# Edits to a minibinder against a DUF4878 protein

The target is a DUF4878 domain-containing protein from unclassified Nitrospirota.

Target sequence: MKGLIIVLLICGSWWWFWGRADGAVKVIEAQLEAVGKRDYASAYDYLATKTKAAMTPAEFQERFEKNPVAMGRAKSQFWSRSIENDVATISGTIESLDTKQTKARYVLIKENDRWVIQSFSF

Starting binder: SFIREIIVYIIFNDPSPPELRRRLEELLRYMEERGAPPDGESTRRLRSIIEQVEELEEEGEPVSGRFEQEIIDFLVEALEEEQ

The two are predicted to dock like this:
């Protein structure tokens, strides 16, 4: 009995940490899906307001297209996830359709109860 | 704009503390060359940010997402004042 309770508490804590960031991971994946379809207008709309203040949709597209992930996401693994006061920091790897692996780090913030992308490095 | 390029640099590269410090010090020189008052609010905030980045560098700590948010907030405010 005690051994089972301890295992459930560890598993429950692990699911809690991963669940807190799941919404942010979904936003990352939605942006990458839009980029793969060449829908940079939709991809740009996932950016934080202040990030949009720094660059136009055309500049965003130009800079994004320099990276293999612009060919489209085949799969992604985000193994490092942390949240601090509505700021999510998410890291992992993205495999693009040309089979290249790219390390990625995202910072997302909440605006109007929605996760939006502040920064993203490949 | 010089300020805009620093914001874009941060957004796309997530620079380490030494990389970020160098760019912010360049910004401080740029502001001073354009006549920014050395005791002005923007100059004082930028120096405070640079000191905090230096502390992270000395401690071997990364730039947190929250601190990055503070830096981007400052830079966007500075960009809006420039325009």
């Amino acid at each position: 009995m005690k051994g089972l309770i301890i295992v459930l508490l560890i598993c429950g804590s692990w699911w809690w940490f991963w669940g807190r960031a799941d919404g942010a991971v979904k936003v990352i994946e939605a942006q990458l899906e839009a980029v793969g379809k060449r829908d940079y207008a939709s991809a740009y709309d996932y950016l934080a307001t202040k990030t949009k203040a720094a660059m136009t949709p055309a500049e965003f597209q130009e800079r994004f297209e320099k990276n293999p992930v612009a060919m489209g996401r085949a799969k992604s693994q985000f193994w490092s996830r942390s949240i601090e006061n509505d700021v999510a920091t998410i890291s992992g790897t993205i495999e693009s359709l040309d089979t290249k692996q790219t390390k990625a780090r995202y910072v997302l913030i909440k605006e109007n109860d929605r996760w939006v992308i502040q920064s993203f490095s490949f | 704009s010089f300020i805009r390029e620093i914001i874009v640099y941060i957004i796309f590269n997530d620079p380490s503390p030494p990389e970020l410090r160098r760019r912010l010090e360049e910004l401080l020189r740029y502001m001073e060359e354009r006549g920014a008052p050395p005791d002005g609010e923007s100059t004082r905030r930028l120096r405070s940010i640079i000191e905090q980045v230096e502390e992270l560098e000395e401690e071997g700590e990364p730039v947190s997402g929250r601190f990055e948010q503070e830096i981007i907030d400052f830079l966007v405010e500075a960009l809006e004042e420039e325009q």

All structures and binding effects here are computed rather than measured, and may be mistaken.

## F12->I, E68->D and I72->N

Binder F12 rests against target M55, R63 and F120, while binder E68 hydrogen-bonds to target Q118 and S119, and binder I72 lies against that Q118. Predicted binding is greatly reduced from the starting design, the incumbent. The candidate has no reliable docked structure, and the loss cannot be assigned to any one edit.

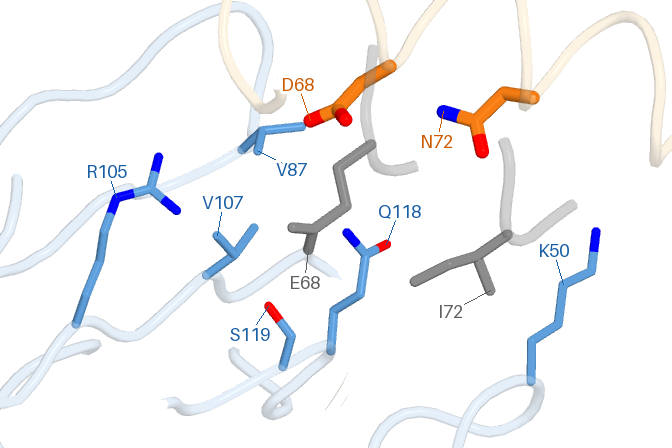
E68->D and I72->N overlaid on the earlier pose near target Q118 and S119, with old side chains gray, new ones orange and target residues blue. Dashes in these pictures mark polar contacts in a single prediction; the text follows the consensus of the predictions, so the two can differ.

## E68->V

This candidate changes only binder E68, the hydrogen-bond partner of target Q118 and S119. Again predicted binding is sharply reduced, and no dependable pose emerges. Valine's side chain cannot hydrogen-bond, so glutamate's polar tip probably matters, as may its reach.

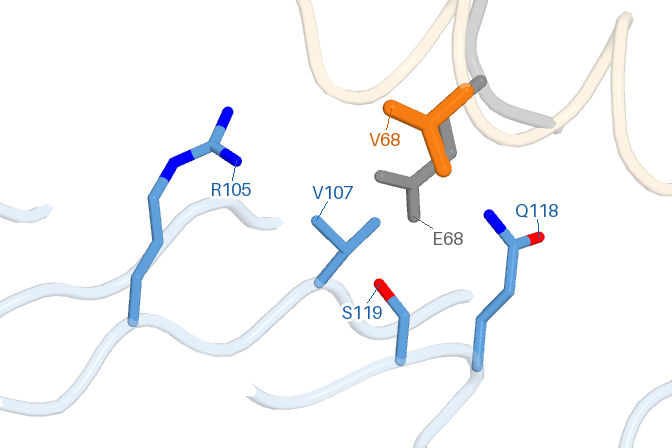
E68->V beside target R105, Q118 and S119.

## I7->Y

Binder I7, on the first helix, sits against target A54. With tyrosine, predicted binding is greatly reduced. The ring touches target K50 and A54 and hydrogen-bonds to the backbone of K50 and T51, but binder D73 stops packing against K50. The bulky ring may disturb the fit there more than its bonds repay.

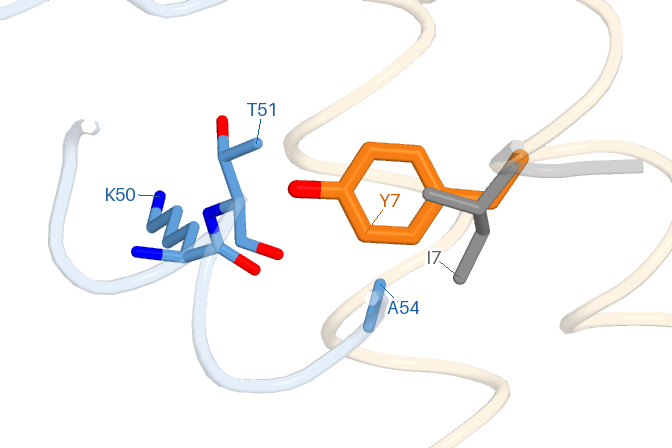
I7->Y beside target K50, T51 and A54.

## I11->L

Binder I11 touches target T51, S119 and F120, and its backbone hydrogen-bonds to that of F120. The swap leaves predicted binding essentially unchanged. Leucine keeps the backbone bond and trades packing on F120 for Q118, which binder Q69 and I72 no longer touch. The contacts seem merely redistributed, and I11 stays.

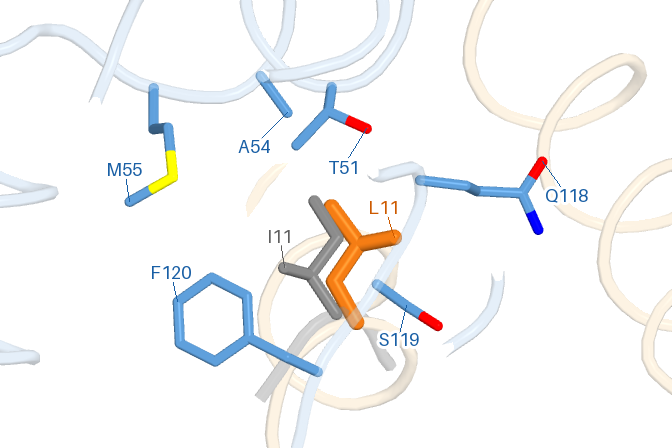
I11->L among target T51, Q118, S119 and F120.

## F12->L

Binder F12 lies on target M55, R63 and F120. Leucine improves predicted binding, and this candidate becomes the incumbent. L12 keeps those partners and adds a hydrogen bond from its backbone to R63, while binder V8 and R66 pick up target A54 and E84. A smaller hydrophobic side chain may let the helix seat better.

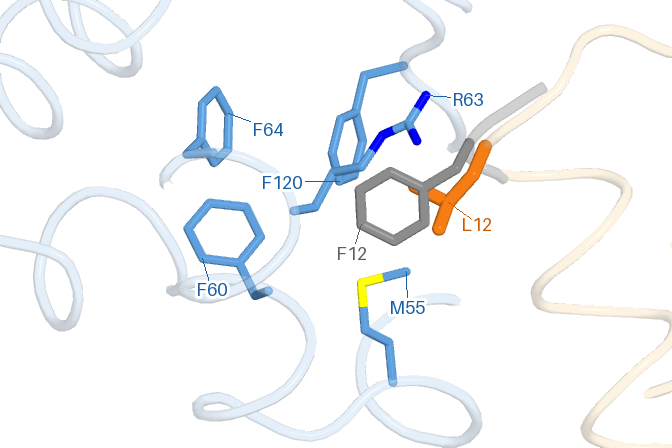
F12->L among target M55, R63 and F120.

## D14->S

Binder D14, in the loop after the first helix, forms a salt bridge with target R105. Predicted binding is about unchanged, so the edit is dropped. Serine hydrogen-bonds to R105 instead, suggesting that a neutral polar group can stand in for the charge.

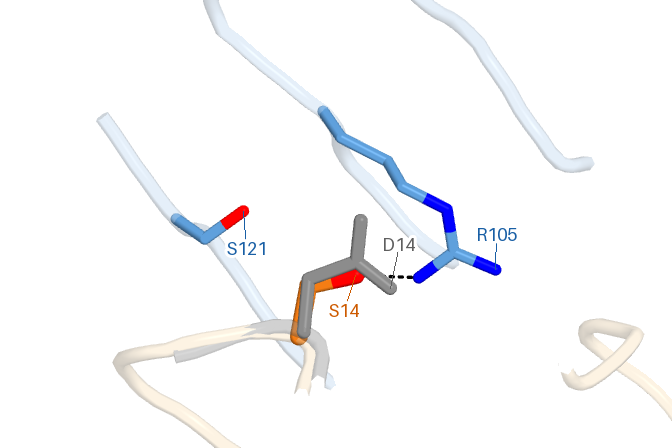
D14->S near target R105 and S121.

## D14->N, Q69->R and L79->Y

In the incumbent, binder D14 pairs with target R105, binder Q69 touches target I109, and binder L79 grazes target A53. Together the edits improve predicted binding, and all are carried forward.

N14 hydrogen-bonds to R105 and lies against it. R69 spans I109 and target Q118, while Y79 still only skims A53. Arginine's longer reach is a plausible contributor, but no edit is tested alone.

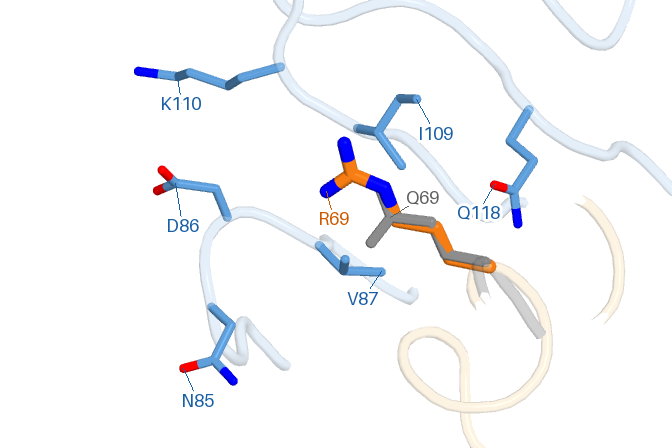
Q69->R near target V87, I109 and Q118.

## V8->L, I72->V and D73->S

Binder V8 brushes target A54 and M55, binder I72 touches target Q118, and binder D73 forms a salt bridge with target K50. Predicted binding is effectively unchanged, and the incumbent stands. L8 contacts A54 and M55 more fully and V72 still meets Q118. S73 touches K50 without the salt bridge, and binder R4 loses its packing on A54. Gains and losses may cancel.

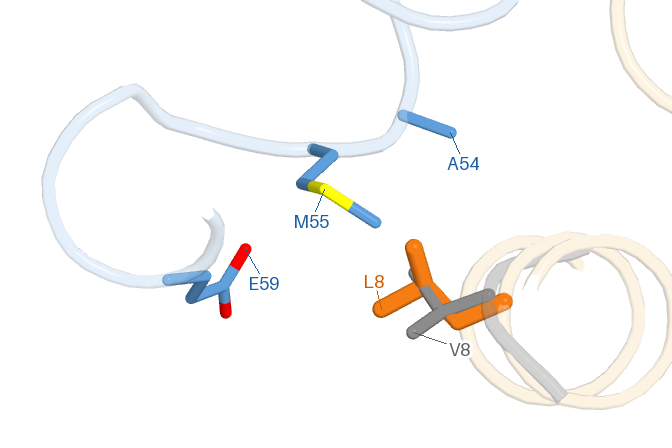
V8->L beside target A54, M55 and E59.

## I6->V, E59->R and R66->Q

Binder I6 and E59 have no lasting contact with the target, whereas binder R66 lies against target E84 and N85. These edits leave predicted binding about unchanged and are not kept. V6 and R59 also make no regular contact, and Q66 only grazes E84, N85 and target V87. Even the charge reversal seems tolerated away from the interface.

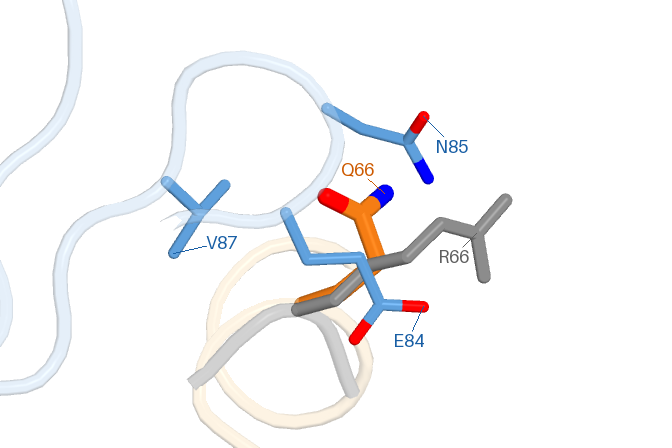
R66->Q near target E84, N85 and V87.

## R66->Q

Here binder R66, which touches target E84 and N85, changes alone. Predicted binding is again essentially unchanged, and R66 remains. Glutamine makes only glancing contact, so arginine's packing here probably contributes little.

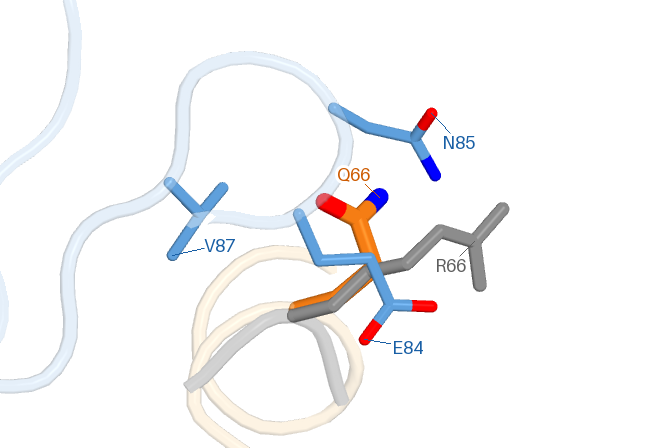
R66->Q beside target E84, N85 and V87.

## V8->L, I72->V and E77->D

Binder V8 skims target A54 and M55, binder I72 meets target Q118, and binder E77 has no consistent partner. With predicted binding about unchanged, the incumbent holds. L8 settles on A54 and M55, V72 keeps Q118, D77 forms a salt bridge with target K50, and binder R69 reaches target V87. Binder I11, however, loses its packing on target T51 and F120, which may offset the additions.

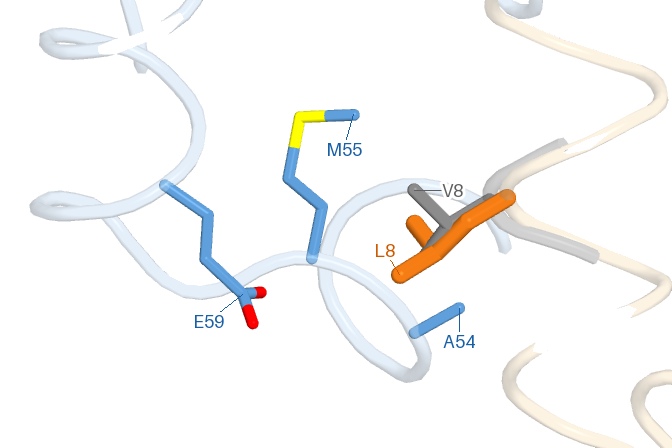
V8->L near target A54, M55 and E59.

## R4->Y, I11->N and D73->Y

Binder R4 hydrogen-bonds to the backbone of target A54 and forms a salt bridge with target E59. Binder I11 lies among target T51, M55, S119 and F120, and binder D73 pairs with target K50. Predicted binding is greatly reduced, with no trustworthy pose. Removing charge pairs and placing a polar amide on a partly hydrophobic patch could each hurt, but their effects cannot be separated.

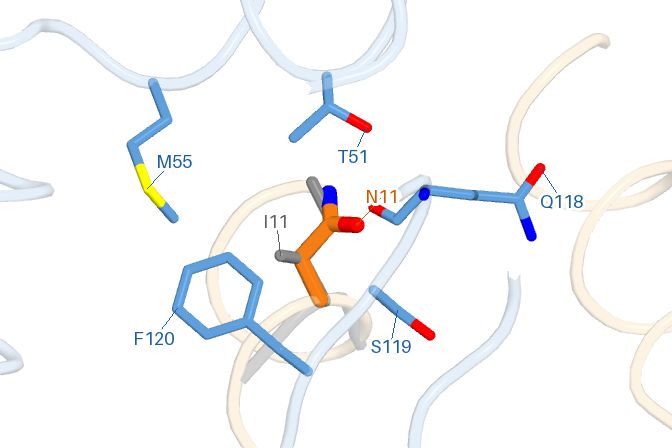
I11->N overlaid on the earlier pose among target T51, M55, S119 and F120.

## I7->V, L12->S and N14->R

Binder I7 touches target A54, binder L12 covers target M55, R63 and F120, and binder N14 hydrogen-bonds to target R105. This candidate's predicted binding is heavily reduced.

V7 retains A54. S12 hydrogen-bonds to R63 but leaves M55 and F120, and R14 brings a positive charge close to R105. Binder V63 and E68 lose their backbone hydrogen bond and salt bridge, respectively, to R105. Lost hydrophobic cover and charge repulsion are both likely causes.

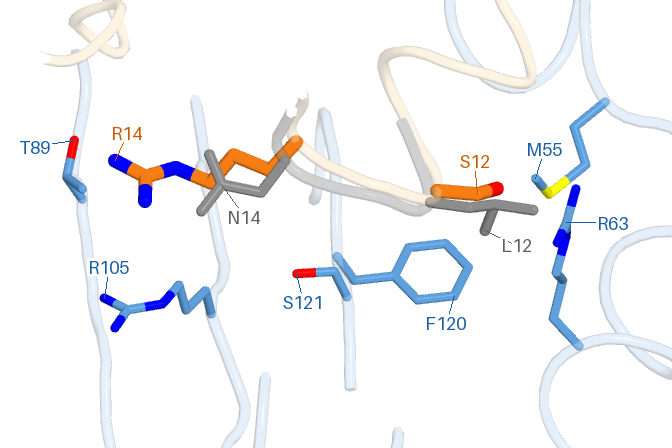
L12->S and N14->R near target M55, R63, R105 and F120.

## I7->V, N14->T and R69->L

Binder I7 meets target A54, binder N14 bonds to target R105, and binder R69 lies across target I109 and Q118. Predicted binding is reduced. V7 and L69 keep their partners, but T14 touches R105 without a hydrogen bond. Binder E68 also loses its bond to Q118, and binder R4 and I11 stop packing on target A54 and S119. A weaker polar network may be responsible, though no edit is isolated.

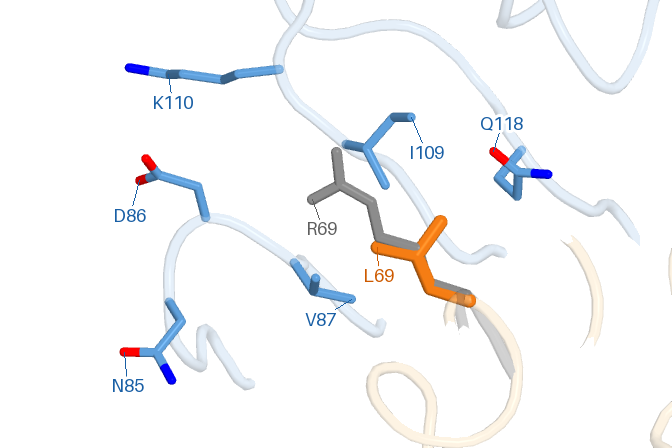
R69->L near target V87, I109 and Q118.

## V8->L

Binder V8 makes light contact with target A54 and M55. On its own, this edit leaves predicted binding about unchanged and is not adopted. Leucine lies more fully against both residues, so extra packing here apparently offers little.

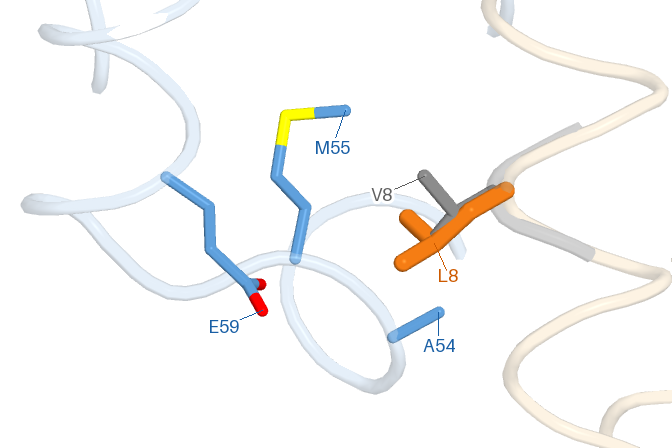
V8->L alongside target A54, M55 and E59.

## L12->A, N13->W and R69->W

Binder L12 contacts target M55, R63 and F120, binder N13 brushes target R63 and S121, and binder R69 spans target I109 and Q118. Predicted binding is steeply reduced. A12 touches only R63, W13 also leans on R63, and W69 keeps arginine's partners, while binder D73 stops packing against target K50. Uncovering M55 and F120 is a likely cost, although the bulky tryptophans may share the blame.

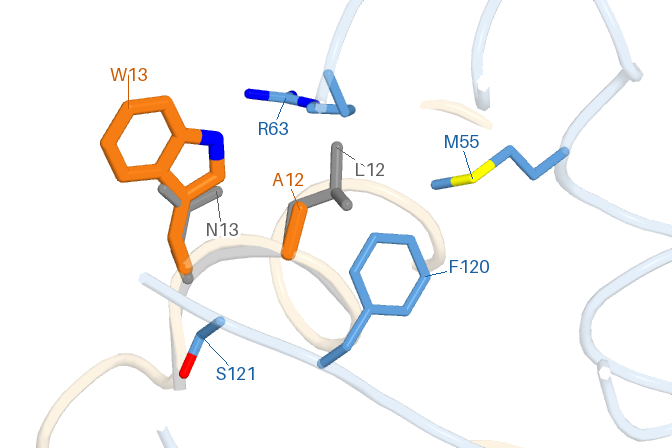
L12->A and N13->W near target M55, R63, F120 and S121.

## What this target wants from a binder

The best design carries F12->L, D14->N, Q69->R and L79->Y. Its predicted binding is greatly improved over the start, and its interface is modelled with confidence.

Its sequence: SFIREIIVYIILNNPSPPELRRRLEELLRYMEERGAPPDGESTRRLRSIIEQVEELEEEGEPVSGRFEREIIDFLVEAYEEEQ

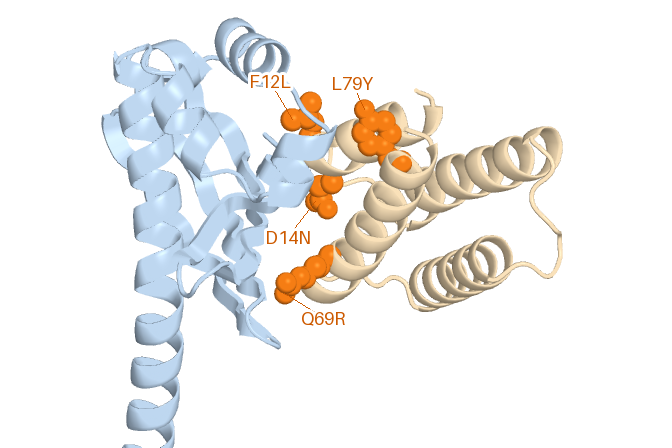
The whole complex, with the target pale blue, the binder pale orange and side chains that differ from the start as orange spheres.

The predictions favor medium-sized aliphatic side chains on the binder's first helix: isoleucine at 7 against target A54, isoleucine or leucine at 11 with its backbone bonded to target F120, and leucine at 12 over target M55, R63 and F120. Tyrosine at 7 fares badly, as do combinations with a small residue at 12.

On the polar side, they favor keeping binder E68, which links target R105, Q118 and S119. Binder position 14 suits a small hydrogen-bonding partner for R105, such as aspartate, serine or asparagine, and a positive charge there is probably best avoided. Arginine at binder position 69 belongs to the best combination, though its own contribution is unproven.

Binder R4 and D73 provide salt bridges to target E59 and K50, though the latter can be lost without a net predicted cost in one combination. Binder positions 6, 8, 59 and 66 tolerate the edits tried, with no predicted gain.